A binder to this site on a type II toxin-antitoxin system VapC family toxin, from the TACK group, faced a mixed chemical problem. Leucines and aromatic side chains lay among helical glutamates, beside a loop bearing lysine and arginine. Covering such a surface means displacing water from nonpolar groups without leaving charges or backbone polar groups buried and unpaired.

The target sequence was: MILVDTDALIDSLREGKRLGDAISVLTALEYLRGISEEEREEAKRLLEESFDIIGLDNSVILKYCELYEKLRSRGEIVSDADLIIGATAIAKKMKLLTRNYKHFEKLEKYGLILEK

The starting binder, a 118-residue nanobody, was: QVQLVESGGGMVQPGGSLRLSCAASGFTFSNYVMSWVRRAPGKGPEWVSTIRAVNNKANYADSVKGRFTISRDNAKNTLYLQMNSLKPEDTALYYCAASNLADLRTHWGQGTQVTVSS

Computed backbone of the complex, before any changes:
């Protein structure tokens, strides 16, 4: 299964590129907040029909904390958004489709597998 | 320009089978969620089945689950509906529909008639 981050989702939609299987709930929020209020319910319905939307369950939360601690101990900086997405992919054993390889390459040693 | 053309409809006896096709053009087919929707005489539209663009995950209305199978061939830009164990209540005009998140519009074909009667 392939988890798609926000930038890759937007690029895929605009350029007709391959869509993945799942998105983080964070990606859903980032996408939907850019949609007009009058279109937002329909956009959300279609998003749910297009992807599995992965929430912040126990496995994701614990993985996030583990990664945060490991990155901080090495002085490495990753935004919370990227860390949540990376933790989701690792905890759920999904490949991550992203345009931000440099941001996520730090997580490969902790089990992140990048697609593309 | 988006174009969806359904075919494969016809008359069939109860218990019979039909395979519907929907030929698509004018868009990147592999990026669209595809659906079948039917309209029986005197009734509003009824969702039948949906198939995702990438992993081919399919969902069905309870009324057709176990009898109908949706599939897609992205190389041929074609959507299919295999309909088995047909019943008189499956009589309807069957429409192909295509949706994606980029334009939030649903594109419709003109429909193909399926008639199930003795």
């Amino acid at each position: 299964m392939i988890l798609v981050d926000t930038d890759a989702l937007i690029d895929s939609l605009r350029e007709g590129k391959r869509l993945g299987d799942a998105i983080s709930v964070l990606t859903a929020l980032e996408y939907l907040r850019g949609i007009s209020e009058e279109e937002r319910e329909e956009a959300k319905r279609l998003l749910e029909e297009s992807f599995d939307i992965i929430g912040l369950d126990n496995s994701v939360i614990l993985k996030y904390c583990e990664l945060y601690e490991k990155l901080r101990s090495r002085g490495e900086i990753v935004s919370d958004a990227d860390l949540i997405i990376g933790a989701t992919a690792i905890a759920k054993k999904m490949k991550l489709l992203t345009r931000n390889y440099k941001h996520f390459e730090k997580l490969e040693k902790y089990g992140l597998i990048l697609e593309k | 320009q988006v174009q969806l053309v359904e075919s494969g409809g016809g008359m069939v006896q109860p218990g019979g089978s039909l395979r519907l096709s929907c030929a698509a053009s004018g868009f990147t087919f592999s990026n669209y969620v595809m659906s079948w929707v039917r309209r029986a005489p005197g009734k509003g539209p009824e969702w039948v089945s949906t198939i995702r663009a990438v992993n081919n995950k399919a969902n069905y209305a309870d009324s057709v689950k176990g009898r109908f199978t949706i599939s897609r061939d992205n190389a041929k830009n074609t959507l299919y509906l295999q309909m088995n164990s047909l019943k008189p209540e499956d009589t309807a005009l069957y429409y192909c529909a295509a949706s994606n998140l980029a334009d939030l519009r649903t594109h419709w074909g003109q429909g193909t008639q399926v008639t199930v009667s003795s």

All structures were computed, and the effect of each swap was deduced from the predicted interface rather than measured. Each design was built on and compared with the best sequence so far, called the template. Residues are numbered sequentially along each chain, not by an antibody scheme.

## Design 1: A53R

A53R, in CDR2, was predicted to improve binding and gave the new template. The starting nanobody could not be placed reliably, whereas this design adopted a defined pose. Arg53 lay against target Leu19 and Ser50, hydrogen-bonded to the backbone of Gly20 and Ser50, and paired its own backbone with that of Glu49. Arginine's long stem and hydrogen-donating tip probably anchored the loop.

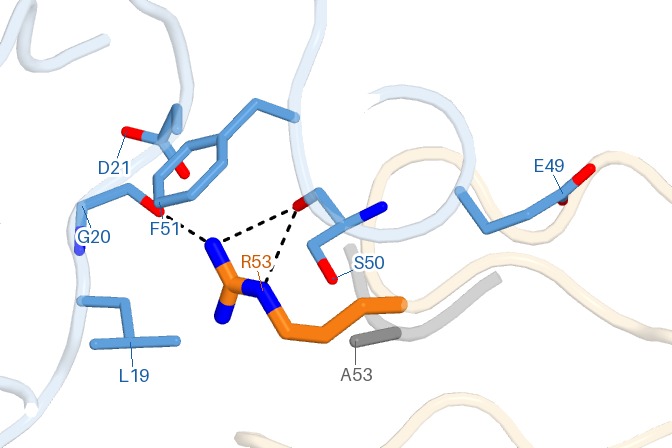
A53R near target Leu19, Gly20, Glu49 and Ser50, with the old binder laid onto the new pose (old side chain gray, new orange, target residues blue). Only one of the repeated predictions is pictured each time, with dashes for its possible hydrogen bonds; the text counts only contacts that most of the models share.

## Design 2: R52K+A102F

R52K+A102F ranked about level with the template, which was retained. In CDR2, Lys52 still touched target Glu49 but lacked arginine's salt bridge to Asp52 and hydrogen bonds to the Glu48 and Phe51 backbone. In CDR3, Phe102 rested on target Leu13 and Arg14, where alanine had only grazed Leu13. Binder Asn31 and Val33 also gained contacts, without net benefit.

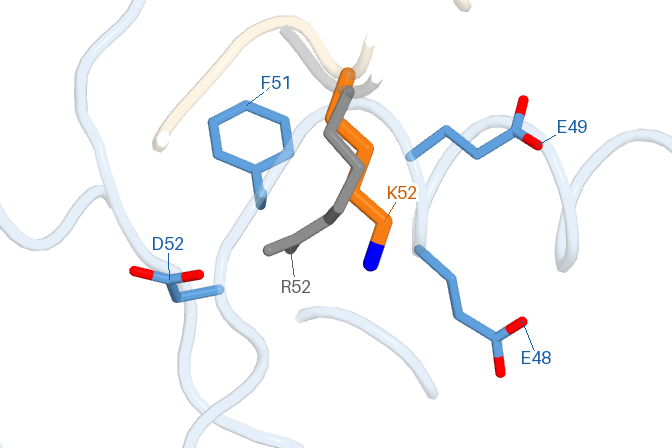
R52K beside target Glu48, Glu49, Phe51 and Asp52.

## Design 3: R52W

R52W was a far poorer predicted binder. Arg52 had engaged the target around Glu49, but with tryptophan no reliable pose emerged. A broad, rigid indole presumably could not fit where a flexible cation had lain.

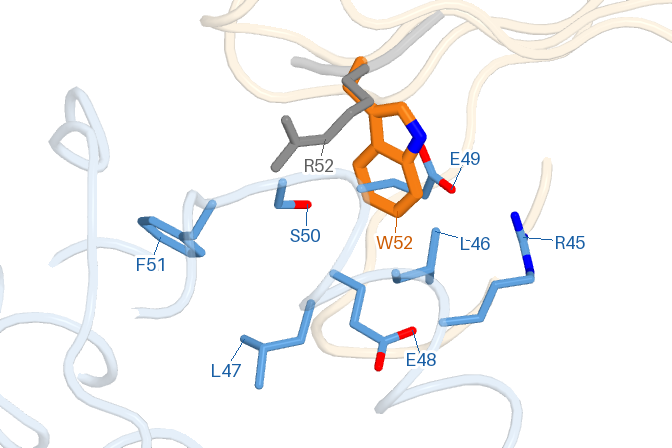
R52W laid onto the template's pose, with target residues Arg45 to Phe51.

## Design 4: L104I

The calculation disfavored L104I. In CDR3, Leu104 had rested on the target helix at Glu39 and Ala43, and its isomer left the nanobody's placement uncertain. Because the two are similarly hydrophobic, side-chain shape was the likely cause.

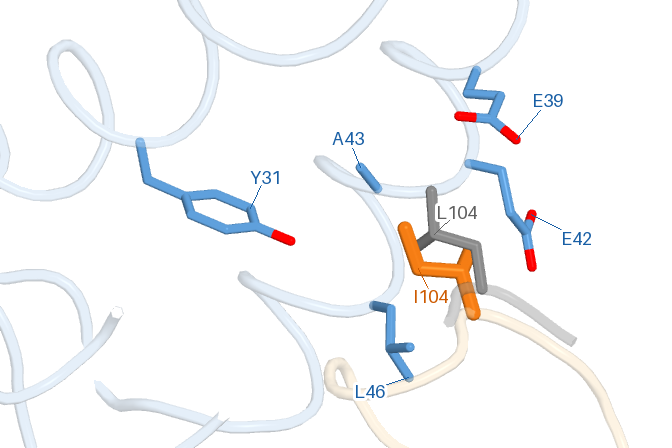
L104I near target Glu39, Ala43 and Leu46.

## Design 5: R52K

R52K alone left predicted affinity essentially unchanged and was not adopted. Lysine again kept the contact with target Glu49 while giving up the backbone hydrogen bonds and the Asp52 salt bridge. Those bonds therefore seemed dispensable when a flexible, positive side chain remained near the glutamate.

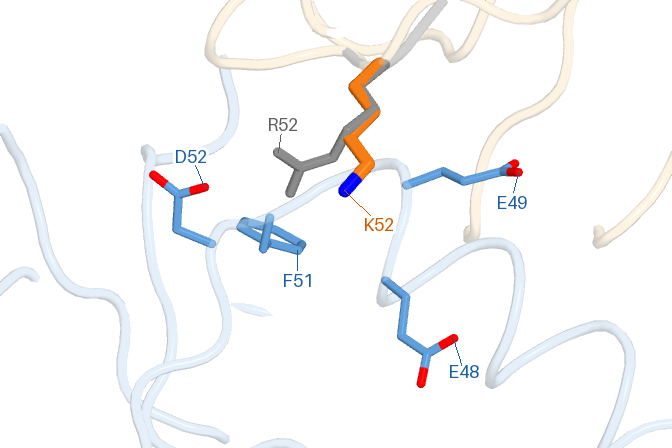
R52K with target Glu48, Glu49, Phe51 and Asp52.

## Design 6: V33L

V33L was expected to reduce affinity sharply. Val33, in CDR1, had sat against target Leu46 and Glu49, whereas the leucine design had no dependable pose. The space may have been too tight for one more carbon.

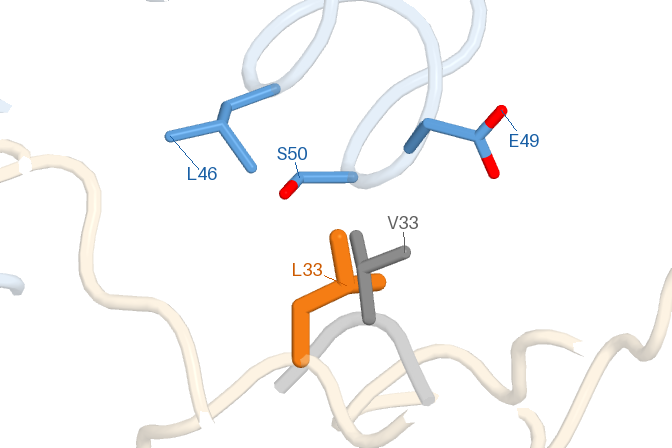
V33L beside target Leu46, Glu49 and Ser50.

## Design 7: V54Q+L101Y

V54Q+L101Y ranked far worse. Val54 in CDR2 had contacted target Asp21, Ser50 and Phe51, while Leu101 in CDR3 had nestled among target Leu13, Tyr31, Leu46, Leu47 and Phe51. With both enlarged and made more polar, the pose became uncertain. Tyrosine may have crowded the hydrophobic cluster, but neither swap was tested alone.

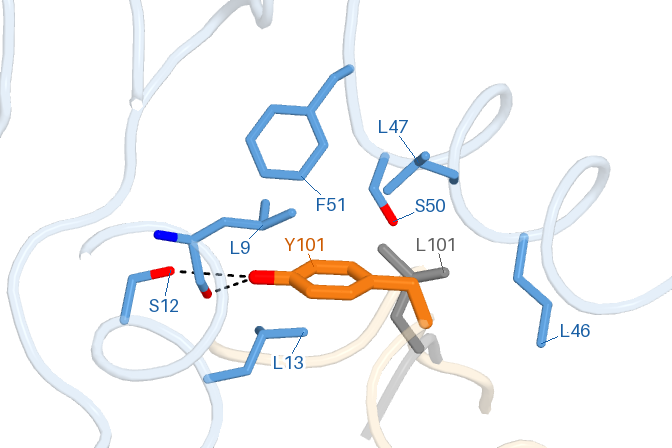
L101Y among target Leu13, Leu46, Leu47 and Phe51.

## Design 8: S30E

S30E gave a better predicted binder and was carried forward. Ser30, in CDR1, had lacked a consistent partner, but Glu30 lay against target Arg18 and formed a salt bridge with it. Added reach and negative charge apparently suited this basic loop.

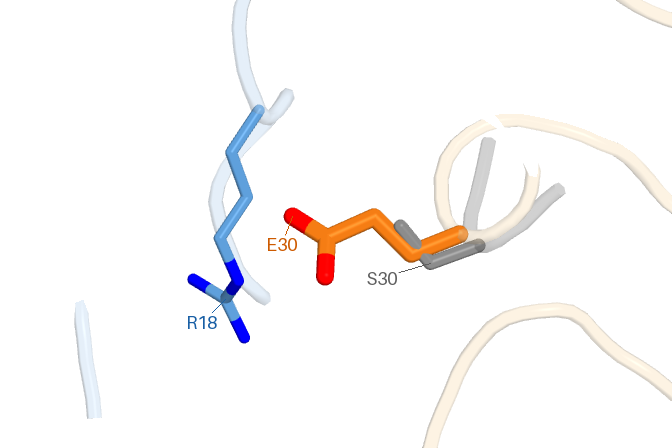
S30E beside target Arg18.

## Design 9: E30T+R53Y

E30T+R53Y was strongly disfavored by the calculation. The swaps removed both the charge paired with target Arg18 and the arginine that bonded to the target's Gly20 and Ser50 backbone. No convincing pose remained, and either loss could have contributed.

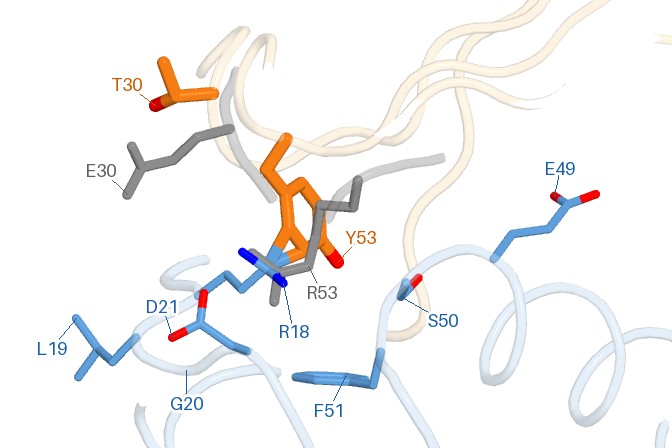
E30T+R53Y near target Arg18, Leu19, Gly20 and Ser50.

## Design 10: L104G

L104G was predicted to impair binding. Glycine gave up leucine's packing against target Glu39 and Ala43. Binder Val54 and Ser99 also lost contacts, and Leu101 lost its backbone hydrogen bond to target Tyr31, suggesting that a more flexible CDR3 had loosened the surrounding interface.

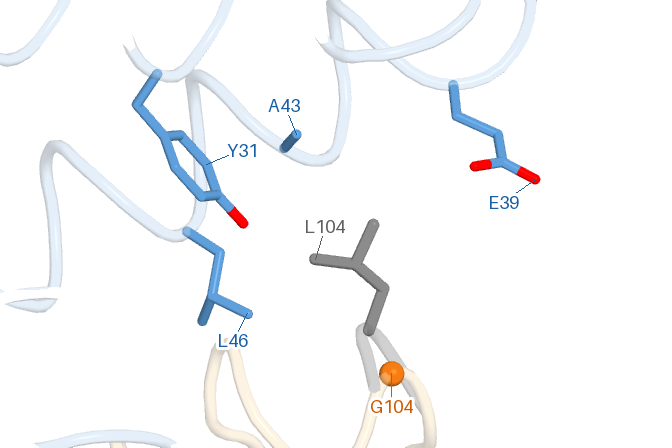
L104G near target Tyr31, Glu39, Ala43 and Leu46.

## Design 11: T28L+N100T

T28L+N100T ranked better and became the template. In CDR1, Leu28 exchanged threonine's hydrogen bond to the target Gly16 backbone for packing against Lys17 and Arg18, whose side chains have nonpolar stems. In CDR3, Thr100 only brushed target Leu13 and Leu46, much as asparagine had brushed Leu46. The hydrogen bond from binder Leu101 to target Tyr31 disappeared. The new packing was a plausible source of the gain, although the swaps were not separated.

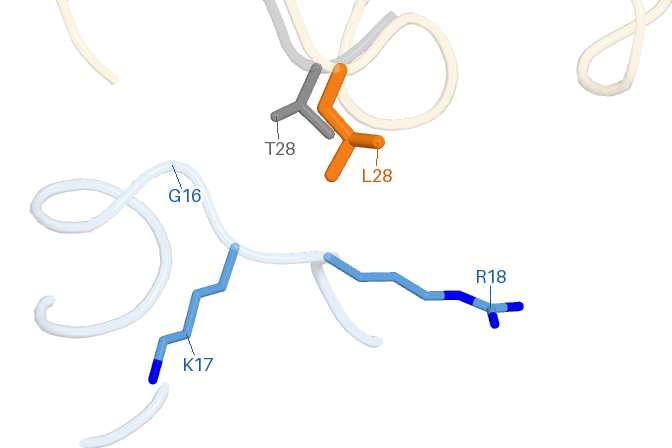
T28L beside target Gly16, Lys17 and Arg18.

## Design 12: R53N

A large drop in affinity was expected for R53N. Without the arginine that had spanned target Leu19, Gly20 and Ser50, the nanobody could not be positioned with confidence. Asparagine can also donate hydrogen bonds, but it was probably too short to substitute.

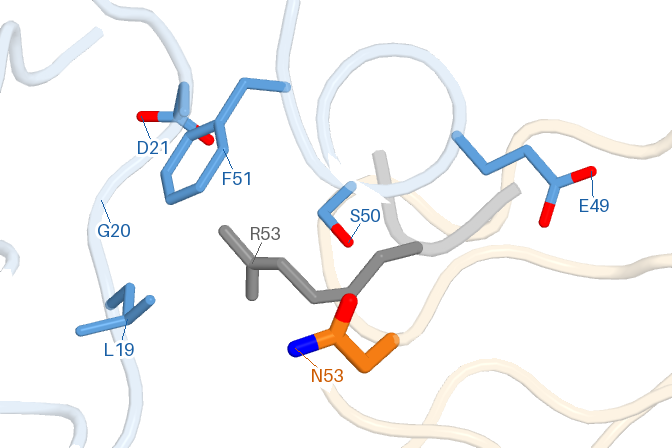
R53N near target Leu19, Gly20, Glu49 and Ser50.

## Design 13: L104H

L104H made a poorer predicted binder. Histidine found no steady contact where leucine had met target Glu39 and Ala43, and binder Arg52 lost its hydrogen bonds and salt bridge. A flat, polar ring appeared ill suited to this patch of helix.

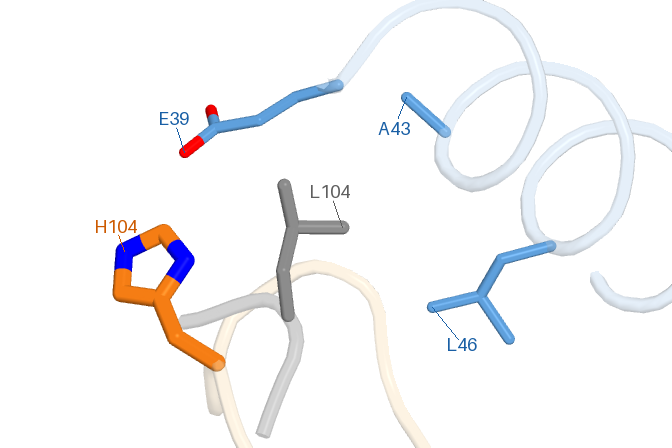
L104H near target Glu39, Ala43 and Leu46.

## Design 14: S99R+R105K

S99R+R105K was expected to enhance affinity, and both CDR3 swaps entered the template. Arg99 preserved serine's contact with target Leu46 and added salt bridges to Glu42 and Glu49, on the same helical face. Binder position 105 had no lasting contact before or after, and Arg52 lost its bridge to target Asp52. The new charge pairs were the likeliest explanation, though S99R was not isolated.

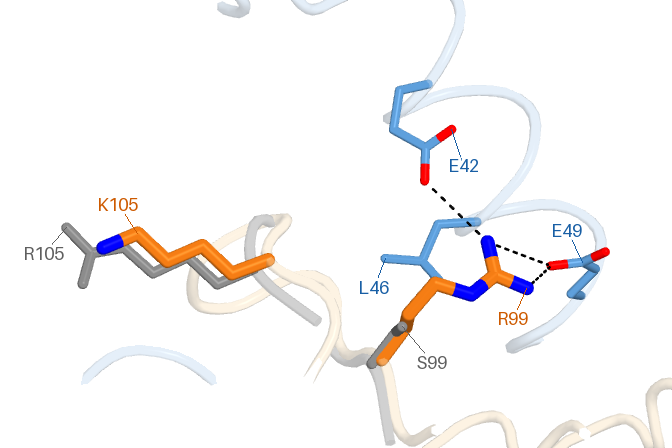
S99R+R105K with target Glu42, Leu46 and Glu49.

## Design 15: L28Q

L28Q ranked worse. Glutamine merely skimmed target Gly16, Lys17 and Arg18, where leucine had settled against the latter two. The bridge from binder Arg52 to target Asp52 returned without compensating, which supported a role for nonpolar packing at position 28.

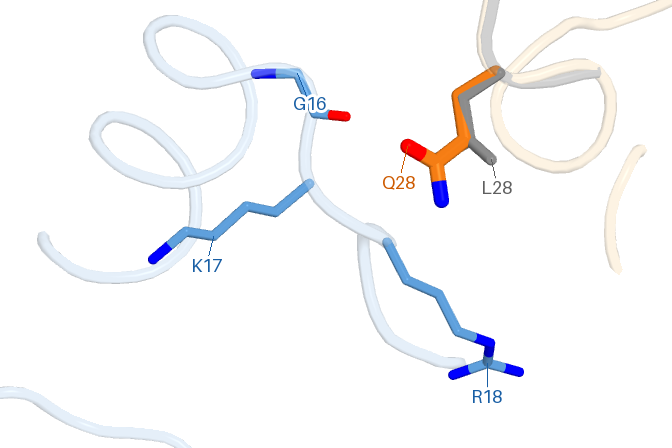
L28Q beside target Gly16, Lys17 and Arg18.

## Design 16: R53P+V54H

R53P+V54H was predicted to impair binding severely. Proline, which has no hydrogen bond donor, kept only arginine's packing against target Ser50. His54 left valine's partners, target Asp21 and Phe51, for Arg18, Gly20 and the Leu19 backbone. Binder Leu28 and Arg52 gained contacts, but Glu30 lost its salt bridge. Removing Arg53 may have been enough to explain the decline, leaving histidine's effect unknown.

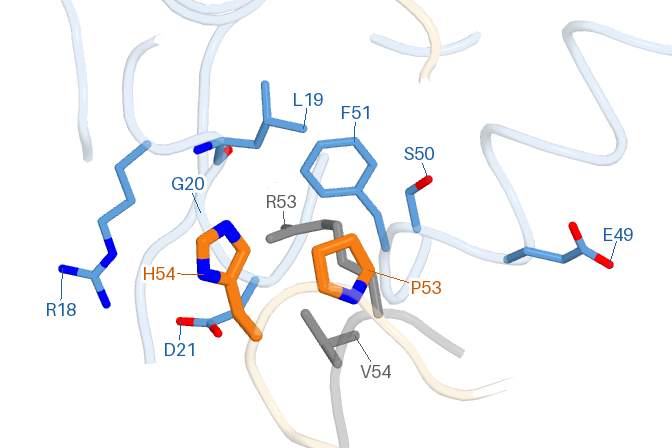
R53P+V54H near target Arg18 to Asp21 and Glu49 to Phe51.

## Design 17: T50N+L104N

The calculation disfavored T50N+L104N. In CDR2, Asn50 turned a glancing contact with target Glu49 into a hydrogen bond, while Asn104 lost leucine's hold on target Ala43. Elsewhere, binder Arg52 and Ala102 gained contacts and Val33 lost contact with target Ser50. The result matched the other replacements of Leu104, although T50N might have contributed.

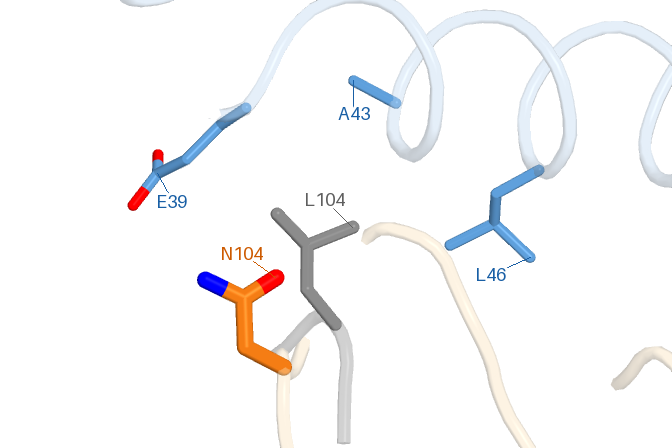
L104N near target Glu39, Ala43 and Leu46.

## Design 18: R53A

The reversion R53A ranked far worse. Alanine retained the backbone pairing with target Glu49 but lost the packing against Leu19 and Ser50 and the hydrogen bonds to Gly20 and Ser50. Binder Arg52 regained its salt bridge, yet neither this nor the accumulated swaps appeared able to replace the Arg53 side chain.

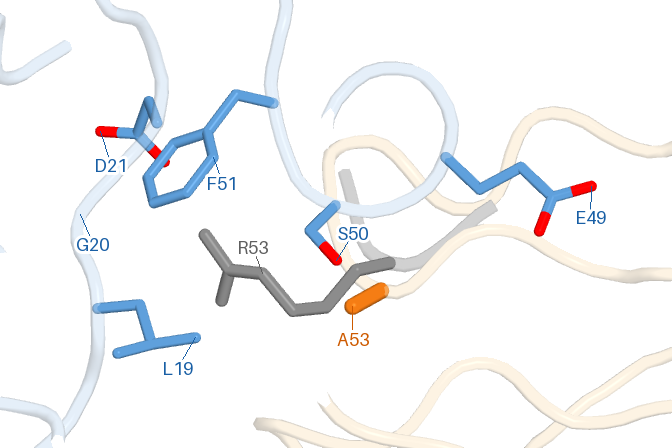
R53A near target Leu19, Gly20, Glu49 and Ser50.

## The resulting interface

Design 14 was the best overall, carrying T28L+S30E+A53R+S99R+N100T+R105K. It ranked far better than the starting nanobody, although its interface was predicted with only moderate confidence.

Its sequence was: QVQLVESGGGMVQPGGSLRLSCAASGFLFENYVMSWVRRAPGKGPEWVSTIRRVNNKANYADSVKGRFTISRDNAKNTLYLQMNSLKPEDTALYYCAARTLADLKTHWGQGTQVTVSS

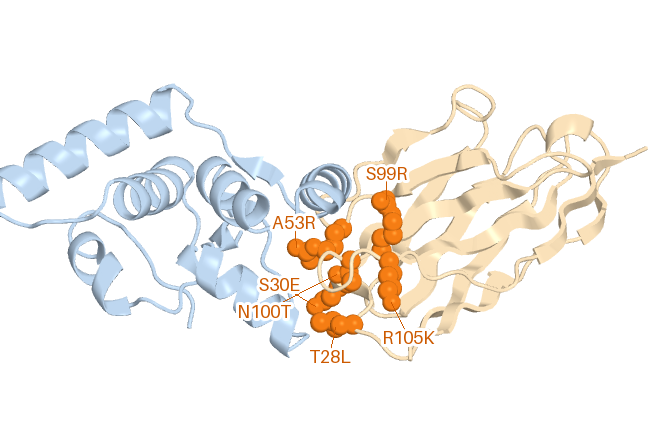
The whole final complex, with the target pale blue, the binder pale orange and side chains that differ from the start shown as orange spheres.

The predictions most clearly favored arginine at binder position 53, reaching the target backbone at Gly20 and Ser50. They also favored complementary charges: Glu30 opposite target Arg18 and, on the evidence of a paired swap, Arg99 between target Glu42 and Glu49. Position 52 accepted arginine or lysine, and its salt bridge to target Asp52 was a poor guide to rank.

At the nonpolar contacts, the favored binder used aliphatic side chains: Leu28 against the basic loop, Val33 and Leu104 on the helix, and Leu101 in the hydrophobic cluster, with Val54 at its edge, although the last two were only changed together. The calculations argued against replacing Arg53 or Leu104, placing glutamine at 28 or tryptophan at 52, and adding bulk at 33 or jointly at 54 and 101.